Scientist: The target is a cyclic nucleotide-binding domain-containing protein from Nitrospinaceae, with this sequence: MDNHFITFNKDEIIFLEGQSSDCAYIIESGKVGIYREDSLGNRFLVRELGNKELFGEMSLIDKYPRSATAIALKNTRCMIVERSRFDYMTKFHPHFTVSLIKSLTERLRATIARLNKAEPSRKGGLAIKTTVSDYYDIKGG

The starting binder is a nanobody: QVQLQESGGGLVQPGGSLRLSCAASGSIDGILGRGWYRQPPGKQREWVATIFANGKTQYADSVKGRFAISRDNAKNTVYLQMNDLKPEDTAVYYCNAHTRLWNSWGQGTQVTVSS

Co-folded model of the target and the binder:
Amino acid sequence: MDNHFITFNKDEIIFLEGQSSDCAYIIESGKVGIYREDSLGNRFLVRELGNKELFGEMSLIDKYPRSATAIALKNTRCMIVERSRFDYMTKFHPHFTVSLIKSLTERLRATIARLNKAEPSRKGGLAIKTTVSDYYDIKGG
Amino acid sequence: QVQLQESGGGLVQPGGSLRLSCAASGSIDGILGRGWYRQPPGKQREWVATIFANGKTQYADSVKGRFAISRDNAKNTVYLQMNDLKPEDTAVYYCNAHTRLWNSWGQGTQVTVSS
Repeated sequence: MDNHFITFNKDEIIFLEGQSSDCAYIIESGKVGIYREDSLGNRFLVRELGNKELFGEMSLIDKYPRSATAIALKNTRCMIVERSRFDYMTKFHPHFTVSLIKSLTERLRATIARLNKAEPSRKGGLAIKTTVSDYYDIKGG
Repeated sequence: QVQLQESGGGLVQPGGSLRLSCAASGSIDGILGRGWYRQPPGKQREWVATIFANGKTQYADSVKGRFAISRDNAKNTVYLQMNDLKPEDTAVYYCNAHTRLWNSWGQGTQVTVSS
């Protein structure tokens, strides 16, 4: 079988922010919550994901640790997308690649909007580094 | 709210071993996983190991085969057995506990691997 599937019970952690990674997931059935945390350890739901949606892909794109925590919100079955398959899809399936670009663009626009609102007087766009606050990540969902 | 208390850090020579402990007290309901992160000098905090509520364990590639995470549910304690320690394992080690809405952290314990 060329496809590998995994199931998660409600409330199981799929991956944690900061973990190393070599795969992404596509939801076949179920629901996944994507969470970020602030500097105090509070978690905020960024997105809820349903059937046919991809998650966990950022670590495959930029090779950094997981940027968020993913938790199953109900019994969930996912297809595992290993790095080699992810690379194949981005190279040979333009609609997949366009979907990734659109998702990243939306996240970027939301971050810019938060930065402009939070510190409009700051030159250079680095205002988020003068506060310990992580507000720009909370509103992305 | 859960409170976490780390212990077991110290100075050890390369090749040596240490066992870290992380005792949890307070509200422990809803914990989905517990783990260890570390912050090497001058670097950002990095993930080391996690034990999930179902008993599954995961490790960073840099510690696989040398570190083992385990738990004692009766004592609400998670352990990190660190073997074959190397100078690059020098860091402040933090334990944590995950719920859906919180990631609670301990205060950290220093591990120094030096000849």

Where does it sit?

Colleague: With each chain numbered sequentially, the site includes target loop residues I13, L16 and Q19, and strand residues Y35, E37, G41 to R43, and I71. Every structure here, and every gain, loss or unchanged result, is a computational estimate rather than a measurement.

Scientist: What does G33→R + T99→G do to the starting nanobody?

Colleague: It is predicted to be severely damaging. Binder G33 in CDR1 only grazes target I13, while T99 in CDR3 makes a backbone hydrogen bond to target R43. The mutant cannot be placed reliably. Arginine may crowd the interface, or glycine may loosen CDR3.

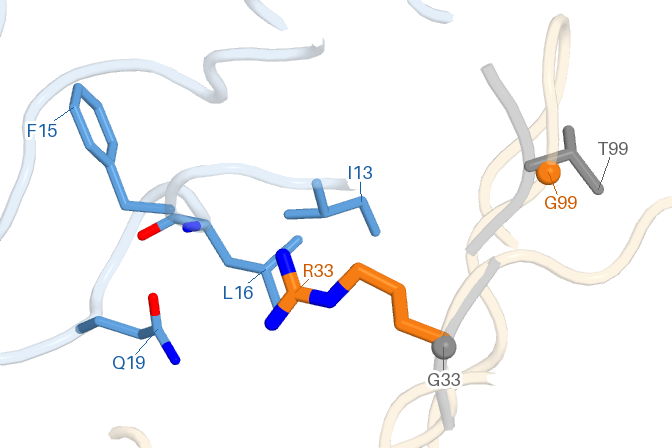
G33→R + T99→G is overlaid on the earlier pose near target I13, F15, L16 and Q19, with old side chains gray, new ones orange and target residues blue. Here and below, any dashes link polar atoms that lie close in one sampled model; a bond that most other predictions lack is treated as absent in the text.

Scientist: And N54→Q + H98→Y?

Colleague: Heavy damage is predicted here too. Binder N54 hardly reaches target E12, but H98 rests against target I13, L16 and R43 and hydrogen-bonds to that arginine. No dependable pose emerges. Tyrosine could be too large there, though its effect is not isolated.

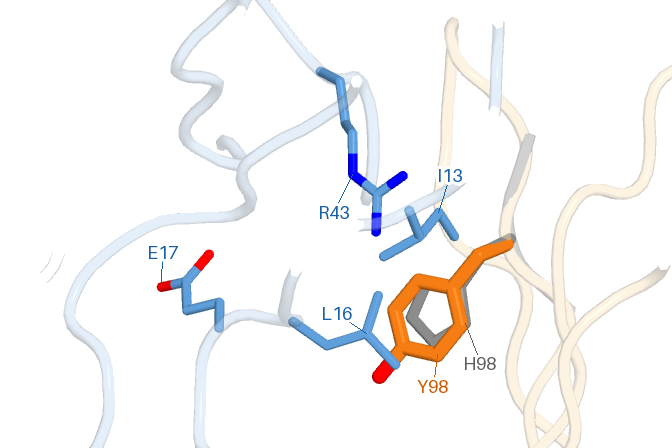
H98→Y is shown with target I13, L16, E17 and R43.

Scientist: How about F52→E + R100→I?

Colleague: That design is predicted to be very damaging. Binder F52 in CDR2 originally lies against target I13, and R100 against target Y35. The new arrangement is uncertain, but putting a charge beside hydrophobic I13 is plausibly costly.

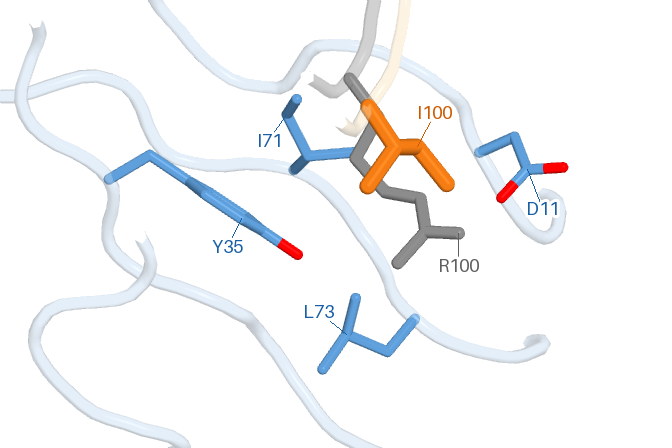
R100→I appears beside target D11, Y35, I71 and L73.

Scientist: What happens with R100→L alone?

Colleague: It is predicted to be damaging. Leucine keeps the contact with target Y35 and adds target I71, so extra packing is not enough. Arginine's positive charge may suit the nearby acidic target D11.

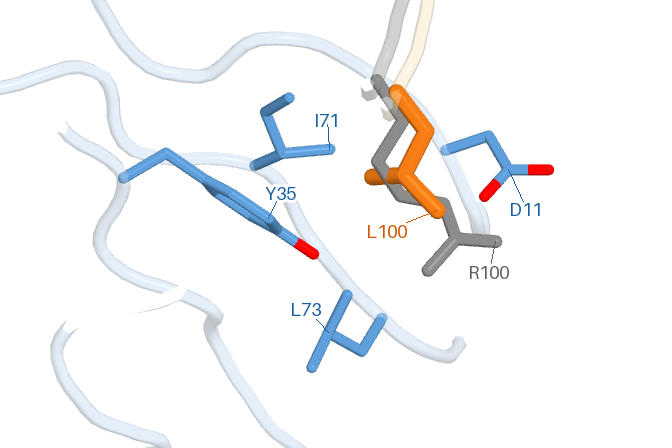
R100→L is drawn with target D11, Y35, I71 and L73.

Scientist: And R100→N + L101→A?

Colleague: The prediction is strongly damaging. Before mutation, binder R100 touches target Y35, and L101 pairs backbone to backbone with target R43. Shortening both side chains may remove support for CDR3, but there is no trustworthy pose to confirm that.

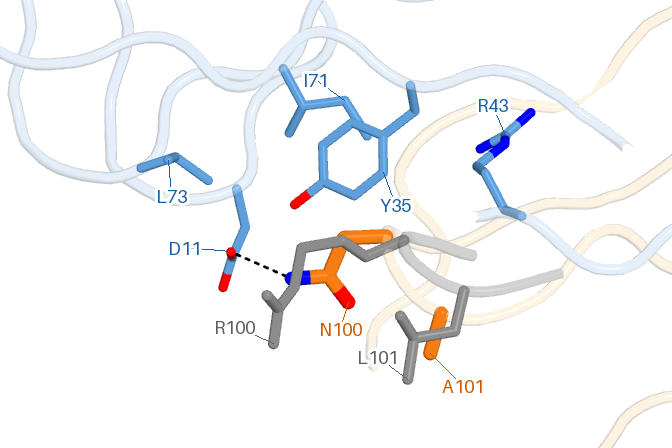
R100→N + L101→A is shown among target D11, Y35, R43, I71 and L73.

Scientist: What about L32→F + L101→F?

Colleague: These mutations are predicted to be highly damaging. Binder L32 nestles among target D11, I13 and I71, while L101 bonds to the target backbone. The mutant's placement is unresolved, perhaps because a rigid ring fits poorly at one or both positions.

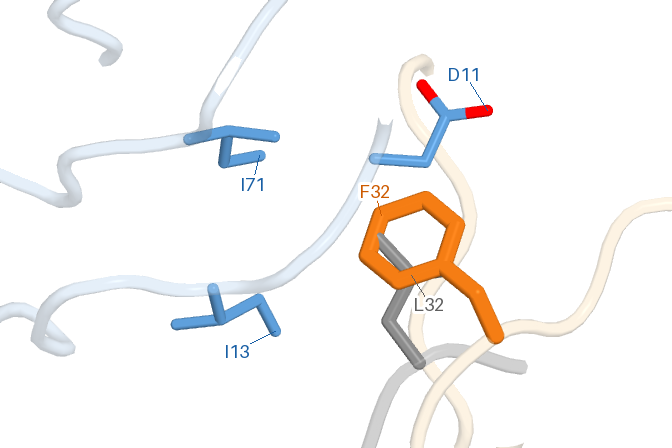
L32→F appears with target D11, I13 and I71.

Scientist: How does H98→E + N103→Y fare?

Colleague: It is predicted to be severely damaging. Binder H98 bonds to target R43, while N103 packs against and hydrogen-bonds to target E37 and pairs with the backbone of target G41. Glutamate might complement the arginine, yet no reliable complex results. Its charge may suit target I13 and L16 poorly, or tyrosine may disrupt the E37 contact.

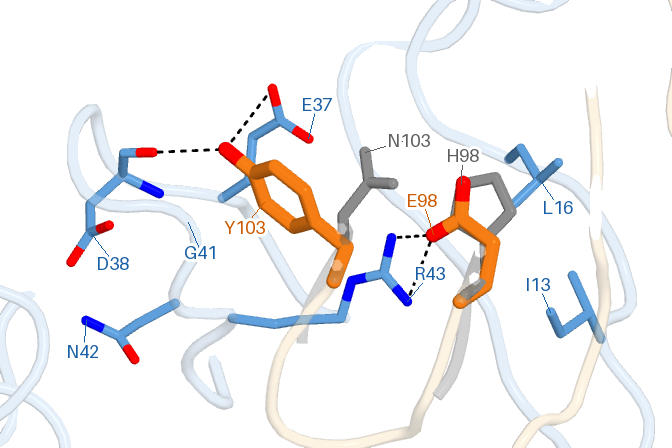
H98→E + N103→Y is shown with target residues including I13, L16, E37, G41 and R43.

Scientist: And L32→R + L101→Y?

Colleague: Substantial damage is predicted, so the starting design remains the current lead. The old leucines supply packing at binder position 32 and a backbone bond at 101, and their replacements have no dependable contacts. Arginine may be a poor partner for nonpolar target I13 and I71, even with D11 nearby.

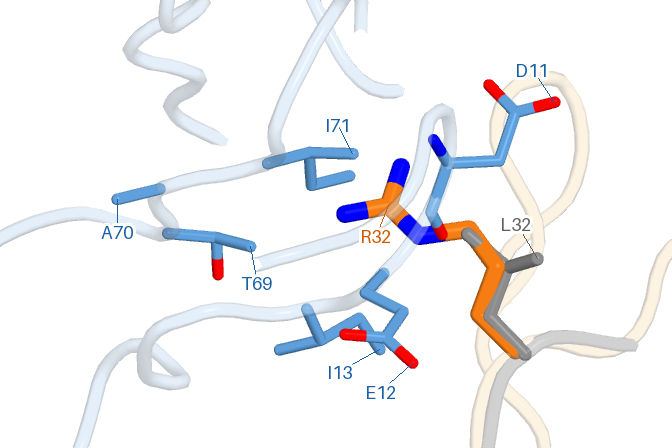
L32→R is overlaid on the earlier pose near target D11, E12, I13, T69, A70 and I71.

Scientist: What does W102→M do?

Colleague: It is predicted to be advantageous, and this design becomes the current lead. Binder W102 lies against target N42, whereas methionine touches both G41 and N42. A slimmer, flexible side chain probably follows this surface more closely.

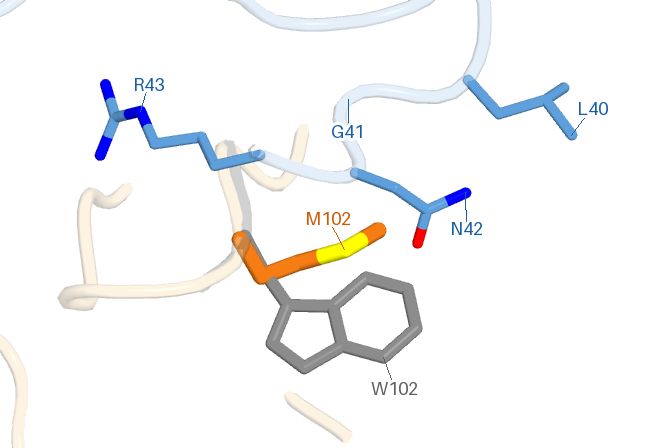
W102→M is drawn beside target L40, G41, N42 and R43.

Scientist: With M102 carried forward, what about H98→N + N103→P?

Colleague: That pair is predicted to be very damaging. It alters the binder residues that bond to target R43, E37 and G41, and leaves no credible pose. Proline lacks a backbone amide hydrogen and restricts the chain, so it could upset the pairing with target G41.

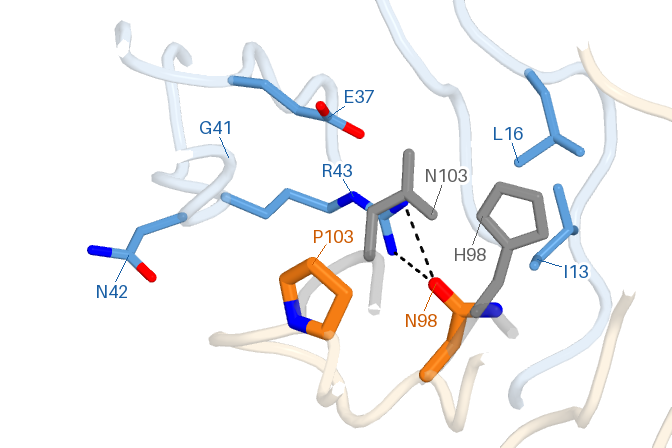
H98→N + N103→P appears with target I13, L16, E37, G41, N42 and R43.

Scientist: And T50→Y + N54→L?

Colleague: Against the current lead, it is predicted to be strongly damaging. Binder T50 sits against target L16, and N54 just brushes target E12. The mutant cannot be positioned with confidence. Tyrosine may overfill threonine's space, although leucine could also contribute.

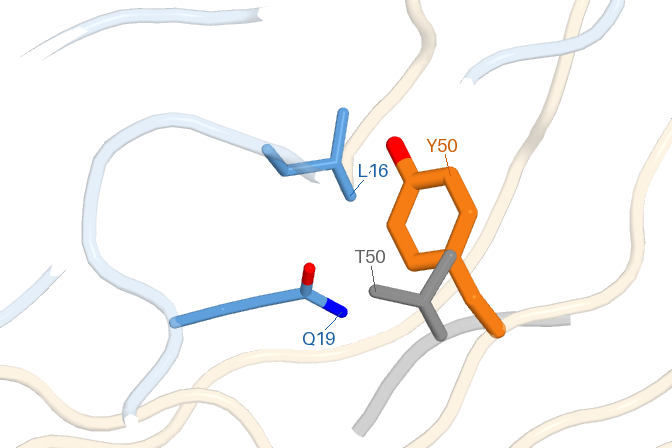
T50→Y is shown beside target L16 and Q19.

Scientist: What about L101→T?

Colleague: It is predicted to be tolerated, with little change, so the current lead keeps leucine. Both residues make the same backbone bond to target R43, which suggests the main chain matters most here.

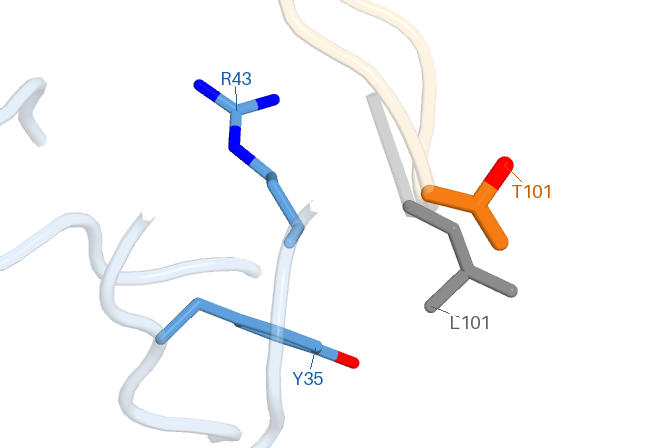
L101→T is drawn with target Y35 and R43.

Scientist: And M102→R?

Colleague: The predicted effect is neutral, and methionine stays. Arginine trades packing against target G41 and N42 for hydrogen bonds to N42 and the backbone of target L40. Those two kinds of contact seem roughly equivalent here.

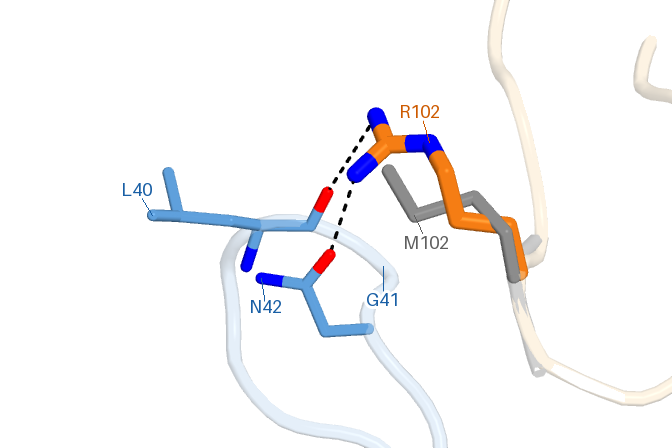
M102→R appears near target L40, G41 and N42.

Scientist: How does F52→Y + H98→N fare?

Colleague: This design is predicted to be advantageous and becomes the current lead. Binder Y52 still touches target I13 and adds a hydrogen bond to target Q19. Binder N98 gives up I13 but keeps target L16 and R43, including the hydrogen bond. Elsewhere, binder T50 exchanges packing against L16 for a bond to Q19, and R100 gains target I71 while losing a salt bridge to target D11. The bonds to Q19 may explain the gain, but neither mutation can take sole credit. Asparagine's fit here also points to proline as the likelier problem in H98→N + N103→P.

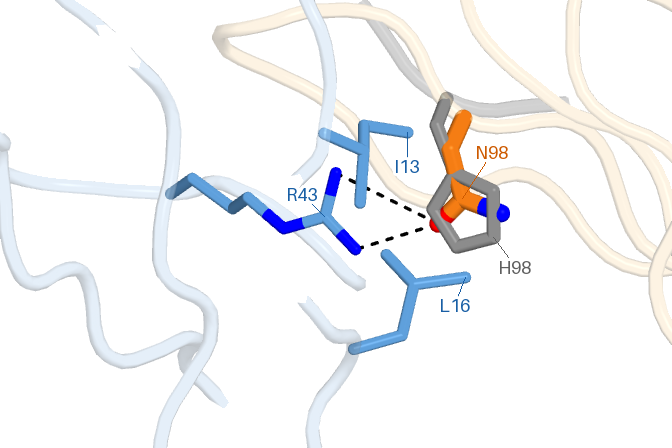
H98→N is shown with target I13, L16 and R43.

Scientist: From there, what does Y52→F + R100→L do?

Colleague: It is predicted to be damaging, so neither mutation is kept. Phenylalanine retains target I13 but lacks the hydroxyl to bond to target Q19, and binder T50 loses its Q19 bond too. Leucine touches target Y35 and I71 as arginine does. The lost bonds may matter, but R100→L is also unfavorable alone.

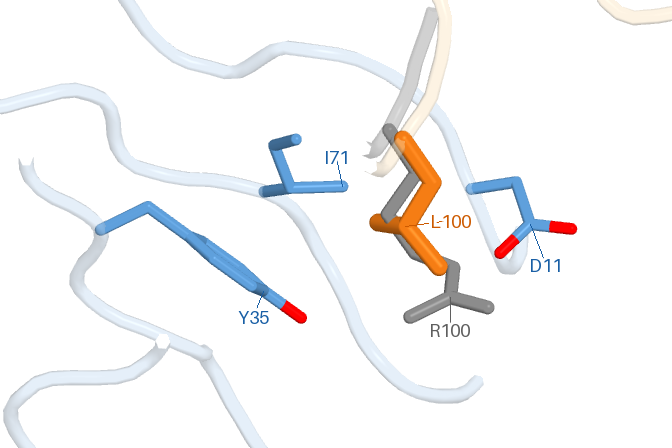
R100→L is drawn near target D11, Y35 and I71.

Scientist: Which design is best overall?

Colleague: The one carrying F52→Y + H98→N + W102→M. Together these are predicted to be highly advantageous over the start, with moderate confidence in the modelled interface. Its sequence is: QVQLQESGGGLVQPGGSLRLSCAASGSIDGILGRGWYRQPPGKQREWVATIYANGKTQYADSVKGRFAISRDNAKNTVYLQMNDLKPEDTAVYYCNANTRLMNSWGQGTQVTVSS

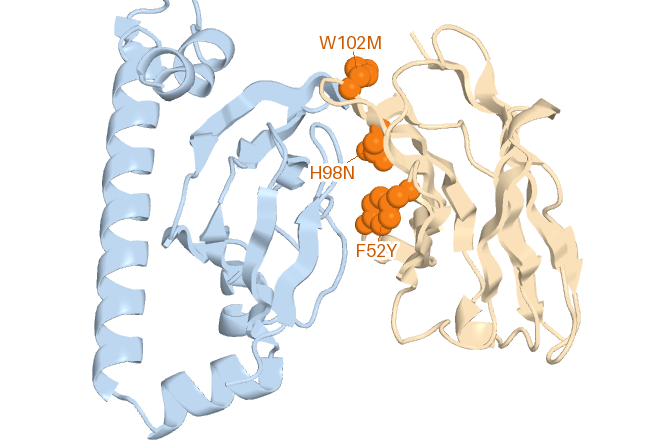
The whole final complex shows the target in pale blue and the binder in pale orange, with side chains that differ from the start as orange spheres.

Scientist: So what does this target want from a binder?

Colleague: The predictions favor a CDR3 whose backbone bonds to target R43 through positions 99 and 101, and to target G41 through 103. They favor compact polar side chains at 98 and 103, facing target R43 and E37, and arginine over leucine at 100, against target Y35 and I71. Position 101 accepts leucine or threonine, while 102 suits flexible methionine or arginine better than tryptophan.

Outside CDR3, the favored design sets L32 and Y52 against target I13, with the hydroxyl-bearing T50 and Y52 bonding to target Q19. The binder's framework takes part too: Y37 bonds to the backbone of target E17, and W47 lies against target Q19 and S20.

The predictions argue against larger residues at binder positions 32, 33, 50, 98, 101 and 103, glutamate at 52 or 98, glycine at 99 and proline at 103. Those warnings come from paired mutations, so each is tentative on its own.